Biochemist: The site on this actinomycete luciferase domain-containing protein is largely helical, with small and greasy side chains set among charged ones. How does a nanobody cover the hydrophobic surface while accommodating those charges?

The target sequence is: MSKSLRDALAGLDGVVEARSAFKDETAYWVNGKEIAHFEGERAIDIRLTRAGIRDRRQELRADPRVRLRPTASDWLTVEFAAADEEFVVALVEAAAAVHRAPTGTIAEPPPTGSDLARRRRFH

The starting nanobody, numbered sequentially along its chain, is: QVQLVETGGGLVQAGGSLRLSCAASGNIEILFHMGWFRQAPGKQRELVAAITRLGKINYADSVKGRFTISRDNTKGSVYLQMNSLKPEDTAVYYCAADKSLLITLNFDYWGRGTQVTVSS

The predicted pose of the binder on its target:
């Protein structure tokens, strides 16, 4: 089940599966930005951006699967069961859409090696 | 700040075909739902077809098998191929779009519409 969801997320256009800047786990990256990573087996943090969250605030605040941060943040958390996988994919696609490189440009790859280590120390 | 512009309307004989196009401009990356509604004189506006950024499609029963919706997320365009047209398909067709991730018929963004007239 989580393998099916992971495959769906990795299959989104422009999404690259690579190591997280925040955790010793796999994450999903678009144009050099980490946009999602799992928090255990039943939760996922998604970088929808402050603007993306604001634009959907009423919908997101009303959804019991969604946890918004107490202060303004680019990130939200979704707690999900198997039945919620389409909702998770929709949210990650919304996050990917706002981070994709402009048409006709080359997307930035995820950071590796020393670049990734540097990010972890400063976040 | 999204604007939607429809093209492709016109007069066609019953049994004929038309292709409607809608171009979105502005902050198109926030648009999750895009679709087509229509309104005939004296009737309420009704959904014809909708499609999400992920390609999930919903058609009105009256157009299934005859109409095909498609979308280009990069261009922010949505298209409606209308085949086997009937006089009852005569209406103003509106492009619509929305940022909500849930199923909705209450769209935030609307085009001005394009007339489709199907003569017998």
């Amino acid at each position: 089940m989580s393998k099916s969801l992971r495959d769906a997320l990795a299959g989104l256009d422009g999404v690259v599966e690579a190591r997280s800047a925040f955790k010793d786990e796999t994450a999903y990256w678009v144009n050099g930005k980490e946009i999602a990573h799992f928090e255990g087996e039943r939760a996922i943090d998604i970088r929808l951006t402050r603007a993306g969250i604001r634009d959907r605030r009423q919908e997101l605040r009303a959804d019991p699967r969604v946890r918004l941060r107490p202060t303004a943040s680019d990130w939200l958390t979704v707690e999900f069961a198997a039945a919620d996988e389409e909702f998770v994919v929709a949210l990650v696609e919304a996050a990917a859409a706002v981070h994709r490189a402009p048409t006709g440009t080359i997307a930035e790859p995820p950071p590796t090696g020393s670049d990734l280590a540097r990010r972890r120390r400063f976040h | 700040q999204v604007q939607l512009v429809e093209t492709g309307g016109g007069l066609v004989q019953a049994g004929g075909s038309l292709r409607l196009s809608c171009a979105a401009s502005g902050n198109i990356e926030i648009l999750f739902h895009m679709g087509w509604f229509r309104q005939a004189p004296g009737k309420q506006r009704e959904l014809v077809a909708a499609i999400t950024r992920l390609g999930k499609i919903n058609y009105a029963d009256s157009v299934k098998g005859r109409f095909t919706i498609s979308r280009d997320n990069t261009k922010g365009s949505v298209y409606l191929q209308m085949n086997s047209l009937k006089p009852e398909d005569t209406a103003v067709y509106y492009c619509a779009a929305d940022k909500s991730l849930l199923i909705t018929l209450n769209f935030d963004y609307w085009g001005r519409g394009t007339q489709v007239t199907v003569s017998s």

Structural biologist: Every structure and binding outcome here is computed, not measured. Each design modifies the parent sequence, meaning the best so far.

Biochemist: Does binding survive E29H in the nanobody's CDR1?

Structural biologist: Yes, predicted binding is about the same. Histidine lies against target Ala97 and Val98 just as glutamate does, so the negative charge seems dispensable. The parent sequence stays.

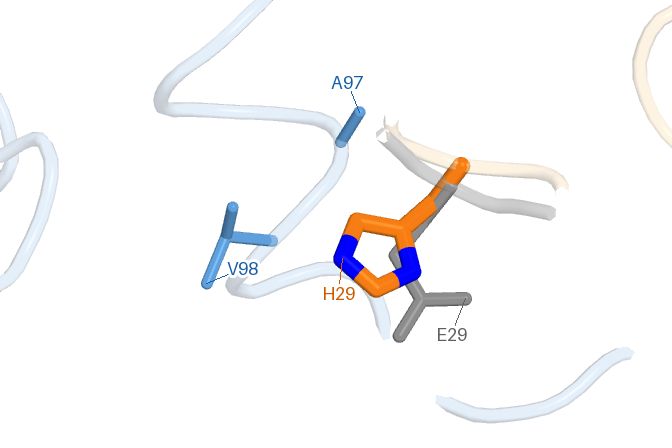
E29H beside target Ala97 and Val98, with the old side chain gray, the new one orange and target residues blue. Throughout, dashed lines are the polar contacts of just the one model drawn; some don't hold up in repeat predictions, and the text doesn't count them.

Biochemist: Does F32E, also in CDR1, give the target a stronger partner?

Structural biologist: No, a far weaker one is predicted. Binder Phe32 rests on target Ala90, whereas the glutamate design has no reliable placement. Putting a carboxylate against that nonpolar surface probably costs hydration with little in return.

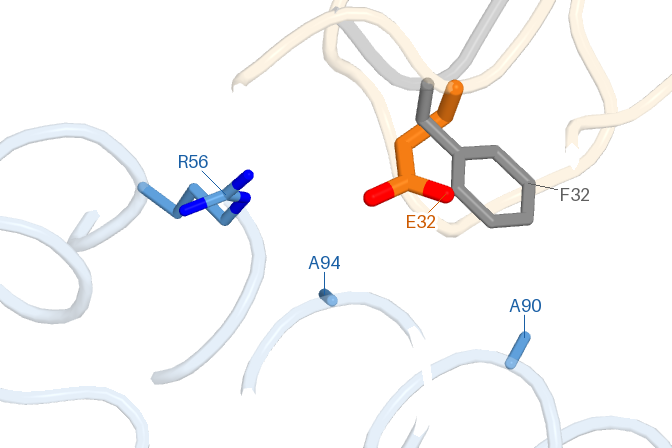
F32E with target Arg56, Ala90 and Ala94.

Biochemist: What do you predict for E29Y/F32A/L102E?

Structural biologist: Probably much weaker engagement, with no dependable complex. Alanine removes the ring covering target Ala90. In CDR3, binder Leu102 contacts target Glu59, so a glutamate there may be repelled. Neither effect can be separated from the tyrosine's.

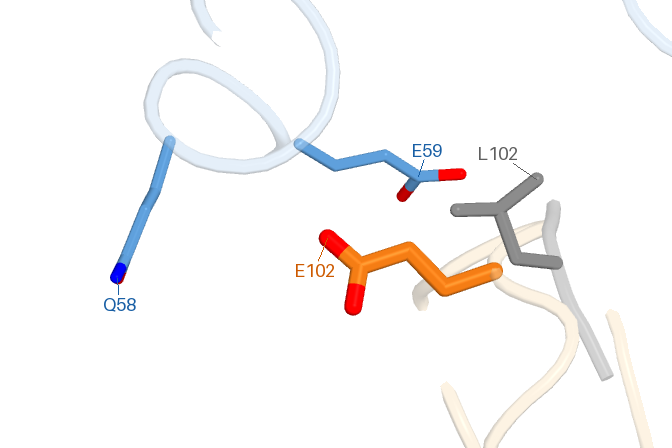
L102E laid onto the earlier design's pose, near target Gln58 and Glu59.

Biochemist: Does L54F/S100H/L101I damage binding?

Structural biologist: It does; predicted binding suffers badly, and the pose becomes uncertain. In the parent sequence, CDR2 Leu54 meets target Val89, Ala90 and Glu93. In CDR3, Ser100 hydrogen-bonds to target Glu59, and Leu101 touches target Arg56 and Leu91. The new rings may be too bulky, but no substitution is isolated.

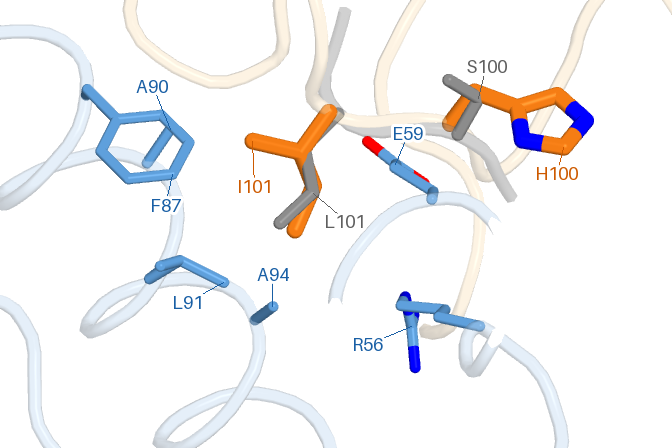
L101I and S100H with target Arg56, Glu59, Phe87 and Leu91.

Biochemist: Would E29H/S100K/L101I be preferred over the parent sequence?

Structural biologist: Yes, it is predicted to bind better and becomes the parent sequence. Binder Ile101 keeps the backbone hydrogen bond to target Glu59 and nestles against Glu59, Phe87, Ala90 and Leu91. Lys100 trades serine's hydrogen bond for packing against that glutamate, where a positive charge may suit. Meanwhile, binder His29 only grazes target Ala97, and binder Leu102 loses its packing against Glu59. Since E29H alone is neutral, I suspect the CDR3 pair, without crediting either member.

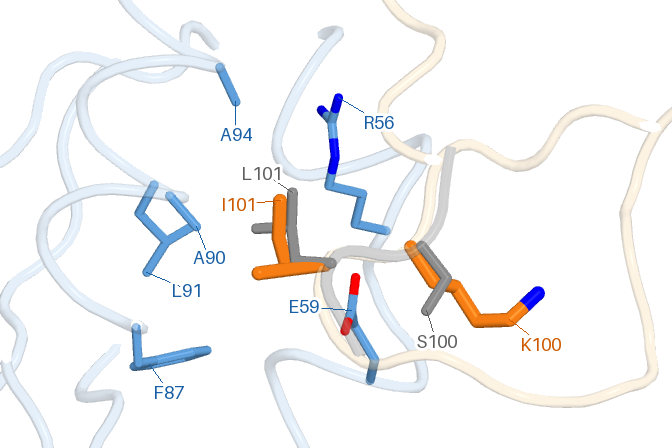
L101I and S100K with target Glu59, Phe87, Ala90 and Leu91.

Biochemist: Does binding survive I30L/R53I/I101R?

Structural biologist: No, it weakens sharply in the prediction, leaving no credible pose. Binder Ile30 hydrogen-bonds through its backbone to target Arg56, which leucine could also do. The likelier liabilities are removing CDR2 Arg53's salt bridge to target Glu93 and pushing a charge into Ile101's mostly hydrophobic niche.

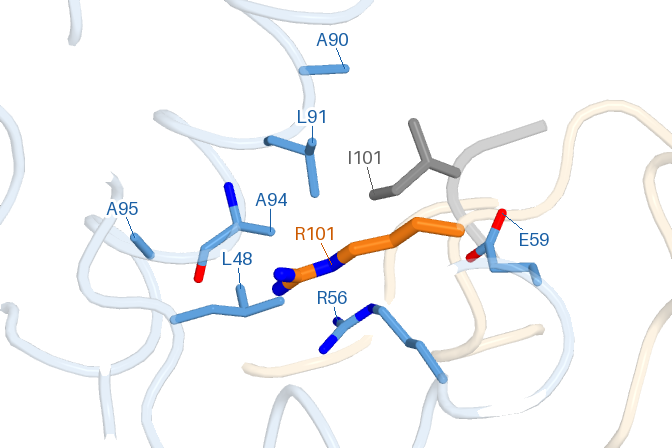
I101R laid onto the earlier design's pose, among target Arg56, Glu59, Leu91 and Ala94.

Biochemist: Does L102R alone make a stronger partner?

Structural biologist: No, a much weaker one is expected. Binder Leu102 lies against target Phe87 and makes a backbone hydrogen bond to Glu59, while the arginine design cannot be placed with confidence. A long, charged side chain may fit poorly beside that ring and target Arg65, despite the acids nearby.

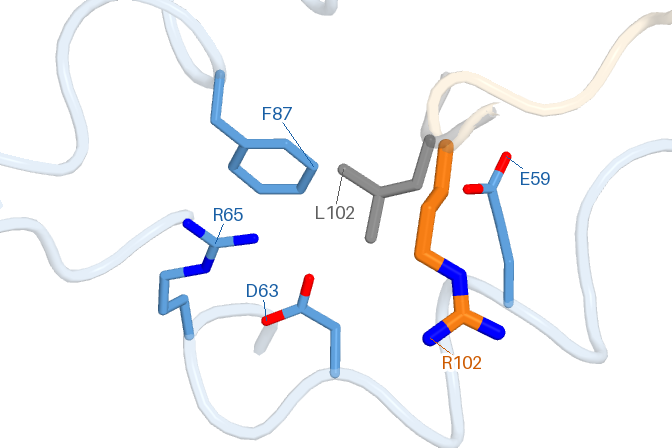
L102R laid onto the earlier design's pose, with target Glu59, Asp63, Arg65 and Phe87.

Biochemist: Predict the consequence of F32Y/I101Y/L102G.

Structural biologist: Probably far weaker engagement, without a settled pose. Tyrosine adds a hydroxyl to the ring at target Ala90 and may overfill Ile101's niche. Glycine removes the side chain touching target Phe87 and could loosen CDR3. Any of these might contribute.

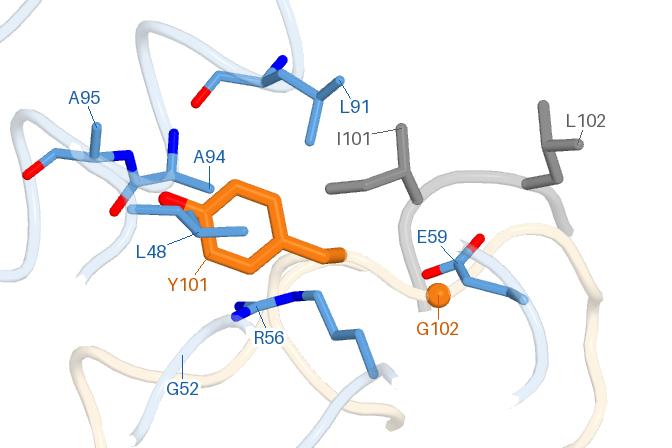
I101Y and L102G laid onto the earlier design's pose, with target Arg56, Glu59 and Leu91.

Biochemist: Assess whether K100N damages binding.

Structural biologist: It does; modelled binding suffers severely, and no clear pose emerges. Asparagine lacks the reach and charge that lysine brings to target Glu59. Yet serine works in the starting design, so lost charge is at most a partial explanation.

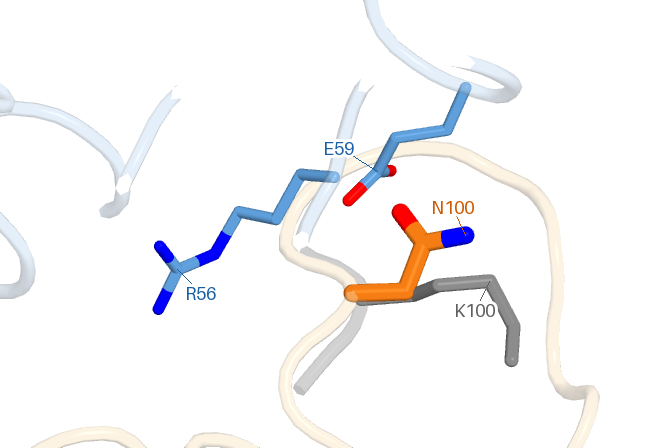
K100N laid onto the earlier design's pose, near target Arg56 and Glu59.

Biochemist: Would I30F/R53F/K99H be preferred?

Structural biologist: No, the parent sequence is predicted to bind far better, and this design's placement is unreliable. Phenylalanine cannot replace Arg53's salt bridge to target Glu93. The other rings replace binder Ile30 and CDR3 Lys99, whose backbones both bond to target Arg56. Lys99 also leans on target Asp55, so several contacts are at risk together.

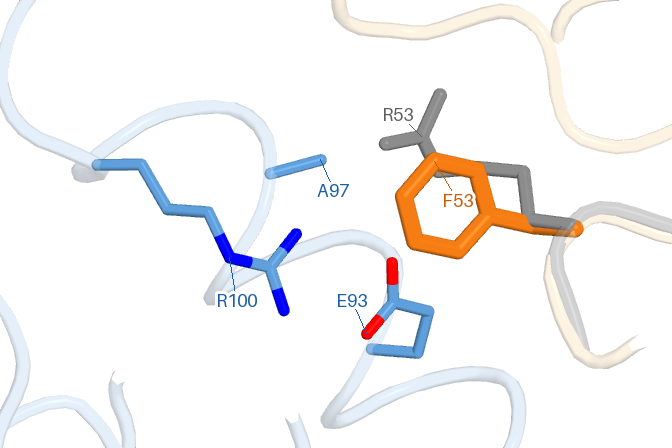
R53F laid onto the earlier design's pose, with target Glu93, Ala97 and Arg100.

Biochemist: Does binding survive K100Y intact?

Structural biologist: No, predicted binding falls steeply. Lysine's flexible chain lies along target Glu59, while tyrosine yields no trustworthy complex. A broad, rigid, neutral ring may suit this acidic edge poorly.

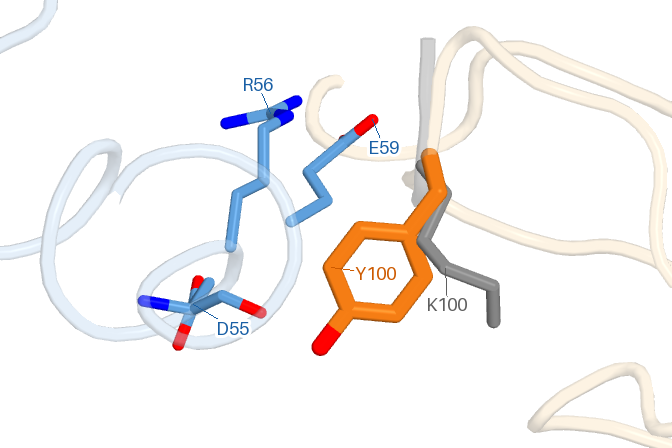
K100Y laid onto the earlier design's pose, beside target Asp55, Arg56 and Glu59.

Biochemist: Does R53I/K100Y/I101V give a stronger partner?

Structural biologist: No, a far weaker one is predicted, with an uncertain pose. K100Y does that unaided, so we learn little about removing the salt bridge to target Glu93 or shortening the side chain facing target Leu91.

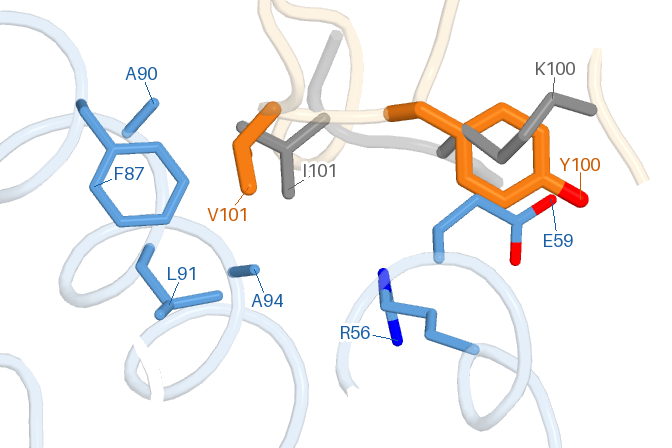
I101V and K100Y with target Arg56, Glu59, Phe87 and Leu91.

Biochemist: What should H29M/R53Y/L102D do to engagement?

Structural biologist: Probably weaken it greatly; no convincing complex forms. Binder His29 has little contact to lose. More plausibly, tyrosine forfeits the charge pairing with target Glu93, or aspartate sits badly beside target Glu59 and Phe87.

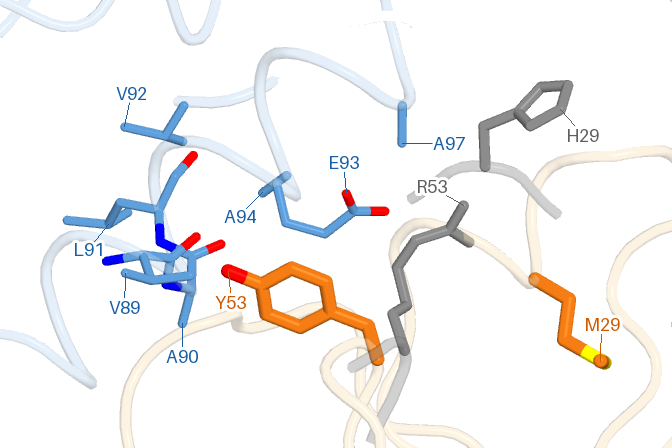
R53Y and H29M laid onto the earlier design's pose, with target Ala90, Glu93 and Ala97.

Biochemist: Does I30M/R53K/I101S harm binding?

Structural biologist: It does, heavily, and the prediction gives no firm pose. Lysine preserves the charge facing target Glu93, and methionine could keep the backbone bond to target Arg56. Serine gives up most of Ile101's hydrophobic bulk, making it my main suspect, though it is not isolated.

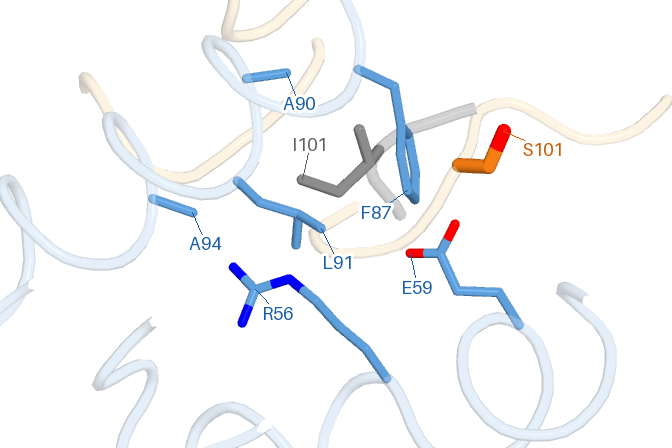
I101S with target Glu59, Phe87, Ala90 and Leu91.

Biochemist: Would L31I/T52N/L105T be preferred?

Structural biologist: Yes, it is expected to bind better, and all three substitutions carry forward. These positions, one in each CDR, make no steady target contact before or after. Elsewhere, binder Phe32 gains contact with target Ala94, and binder Ile101 with target Arg56. The loops may settle differently, but the contacts don't reveal which substitution matters.

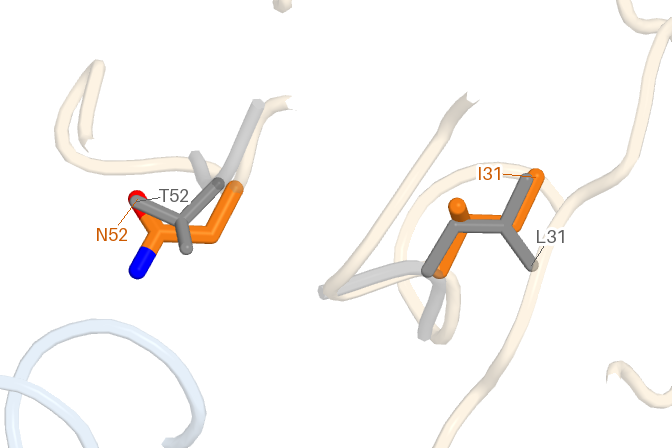
L31I and T52N, with no target residue close enough to draw.

Biochemist: Does binding survive I103P in CDR3?

Structural biologist: Yes, and it improves in the prediction, making this the parent sequence. Neither isoleucine nor proline touches the target consistently, but binder Ile101 regains packing against target Ala90, as does binder Leu102 against target Glu59. Proline restricts the backbone and may hold these neighbors in a useful shape.

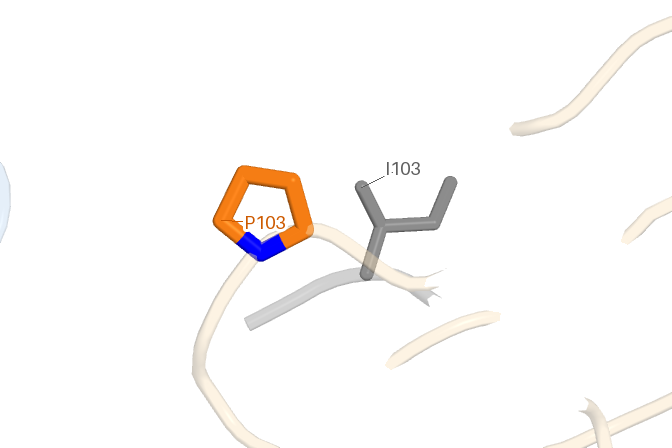
I103P, with no target residue close enough to draw.

Biochemist: Does K100L/I101L/L102R give the target a stronger partner?

Structural biologist: No, a much weaker one is predicted, with no dependable pose. Leucine at 101 is tolerated in the starting design. However, K100L removes the positive charge beside target Glu59, and L102R, facing target Phe87, is already damaging alone in an earlier parent sequence.

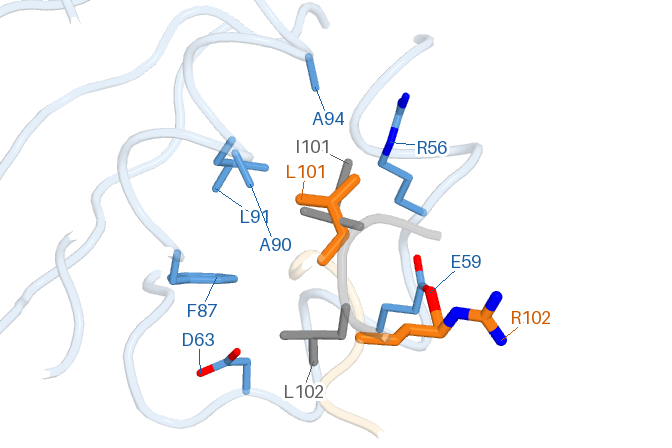
I101L and L102R with target Glu59, Asp63, Phe87 and Leu91.

Biochemist: Predict the consequence of L54V/K100R/L102Q.

Structural biologist: Probably weaker engagement, although a pose persists. Binder Arg100 still lies against target Glu59. Gln102 keeps leucine's contacts with target Glu59 and Phe87 and adds a hydrogen bond to Asp63. The shorter Val54 retains target Glu93 but loses Val89 and Ala90. That lost hydrophobic cover may explain the decline, though the other substitutions could contribute.

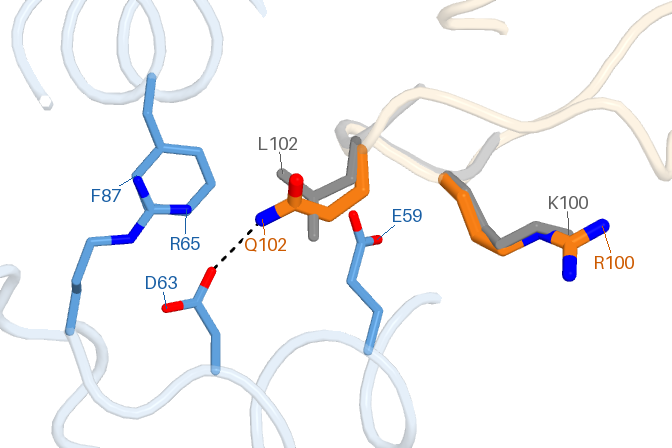
L102Q and K100R with target Glu59, Asp63, Arg65 and Phe87.

Biochemist: Which design comes out best overall?

Structural biologist: The one carrying E29H/L31I/T52N/S100K/L101I/I103P/L105T. It is predicted to bind far better than the start, with a confidently modelled interface.

Its sequence is: QVQLVETGGGLVQAGGSLRLSCAASGNIHIIFHMGWFRQAPGKQRELVAAINRLGKINYADSVKGRFTISRDNTKGSVYLQMNSLKPEDTAVYYCAADKKILPTTNFDYWGRGTQVTVSS

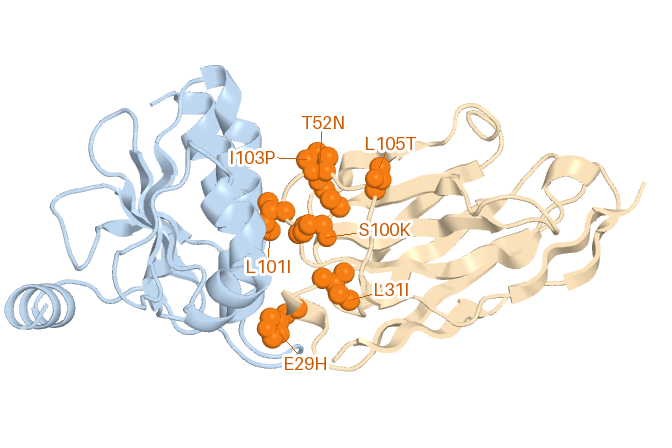
The final complex, with the target pale blue, the binder pale orange and side chains that differ from the start as orange spheres.

Biochemist: So what does this target want from a binder?

Structural biologist: The predictions favor hydrophobic side chains over the helical surface: binder Phe32 on target Ala90 and Ala94, Leu54 across Val89 and Ala90, Ile101 against Ala90 and Leu91, and Leu102 on Phe87. Backbone hydrogen bonds secure the loops, from binder residues 30 and 99 to target Arg56, and from 101 and 102 to target Glu59.

Around that core, they favor positive side chains facing the target's acids. Binder Arg53 and Lys56 form salt bridges to Glu93 and Glu86, while Lys99 and Lys100 lie against Asp55 and Glu59. Every design replacing Arg53 fares badly despite its closeness to target Arg100, though all carry other substitutions. Binder position 29 tolerates histidine, and positions outside the interface deserve attention, especially proline at 103.

The clearest things to avoid in the binder are glutamate at 32, asparagine or tyrosine at 100, and arginine at 102. Combined substitutions also caution against shrinking Leu54, putting an acid at 102, or making 101 polar or bulky.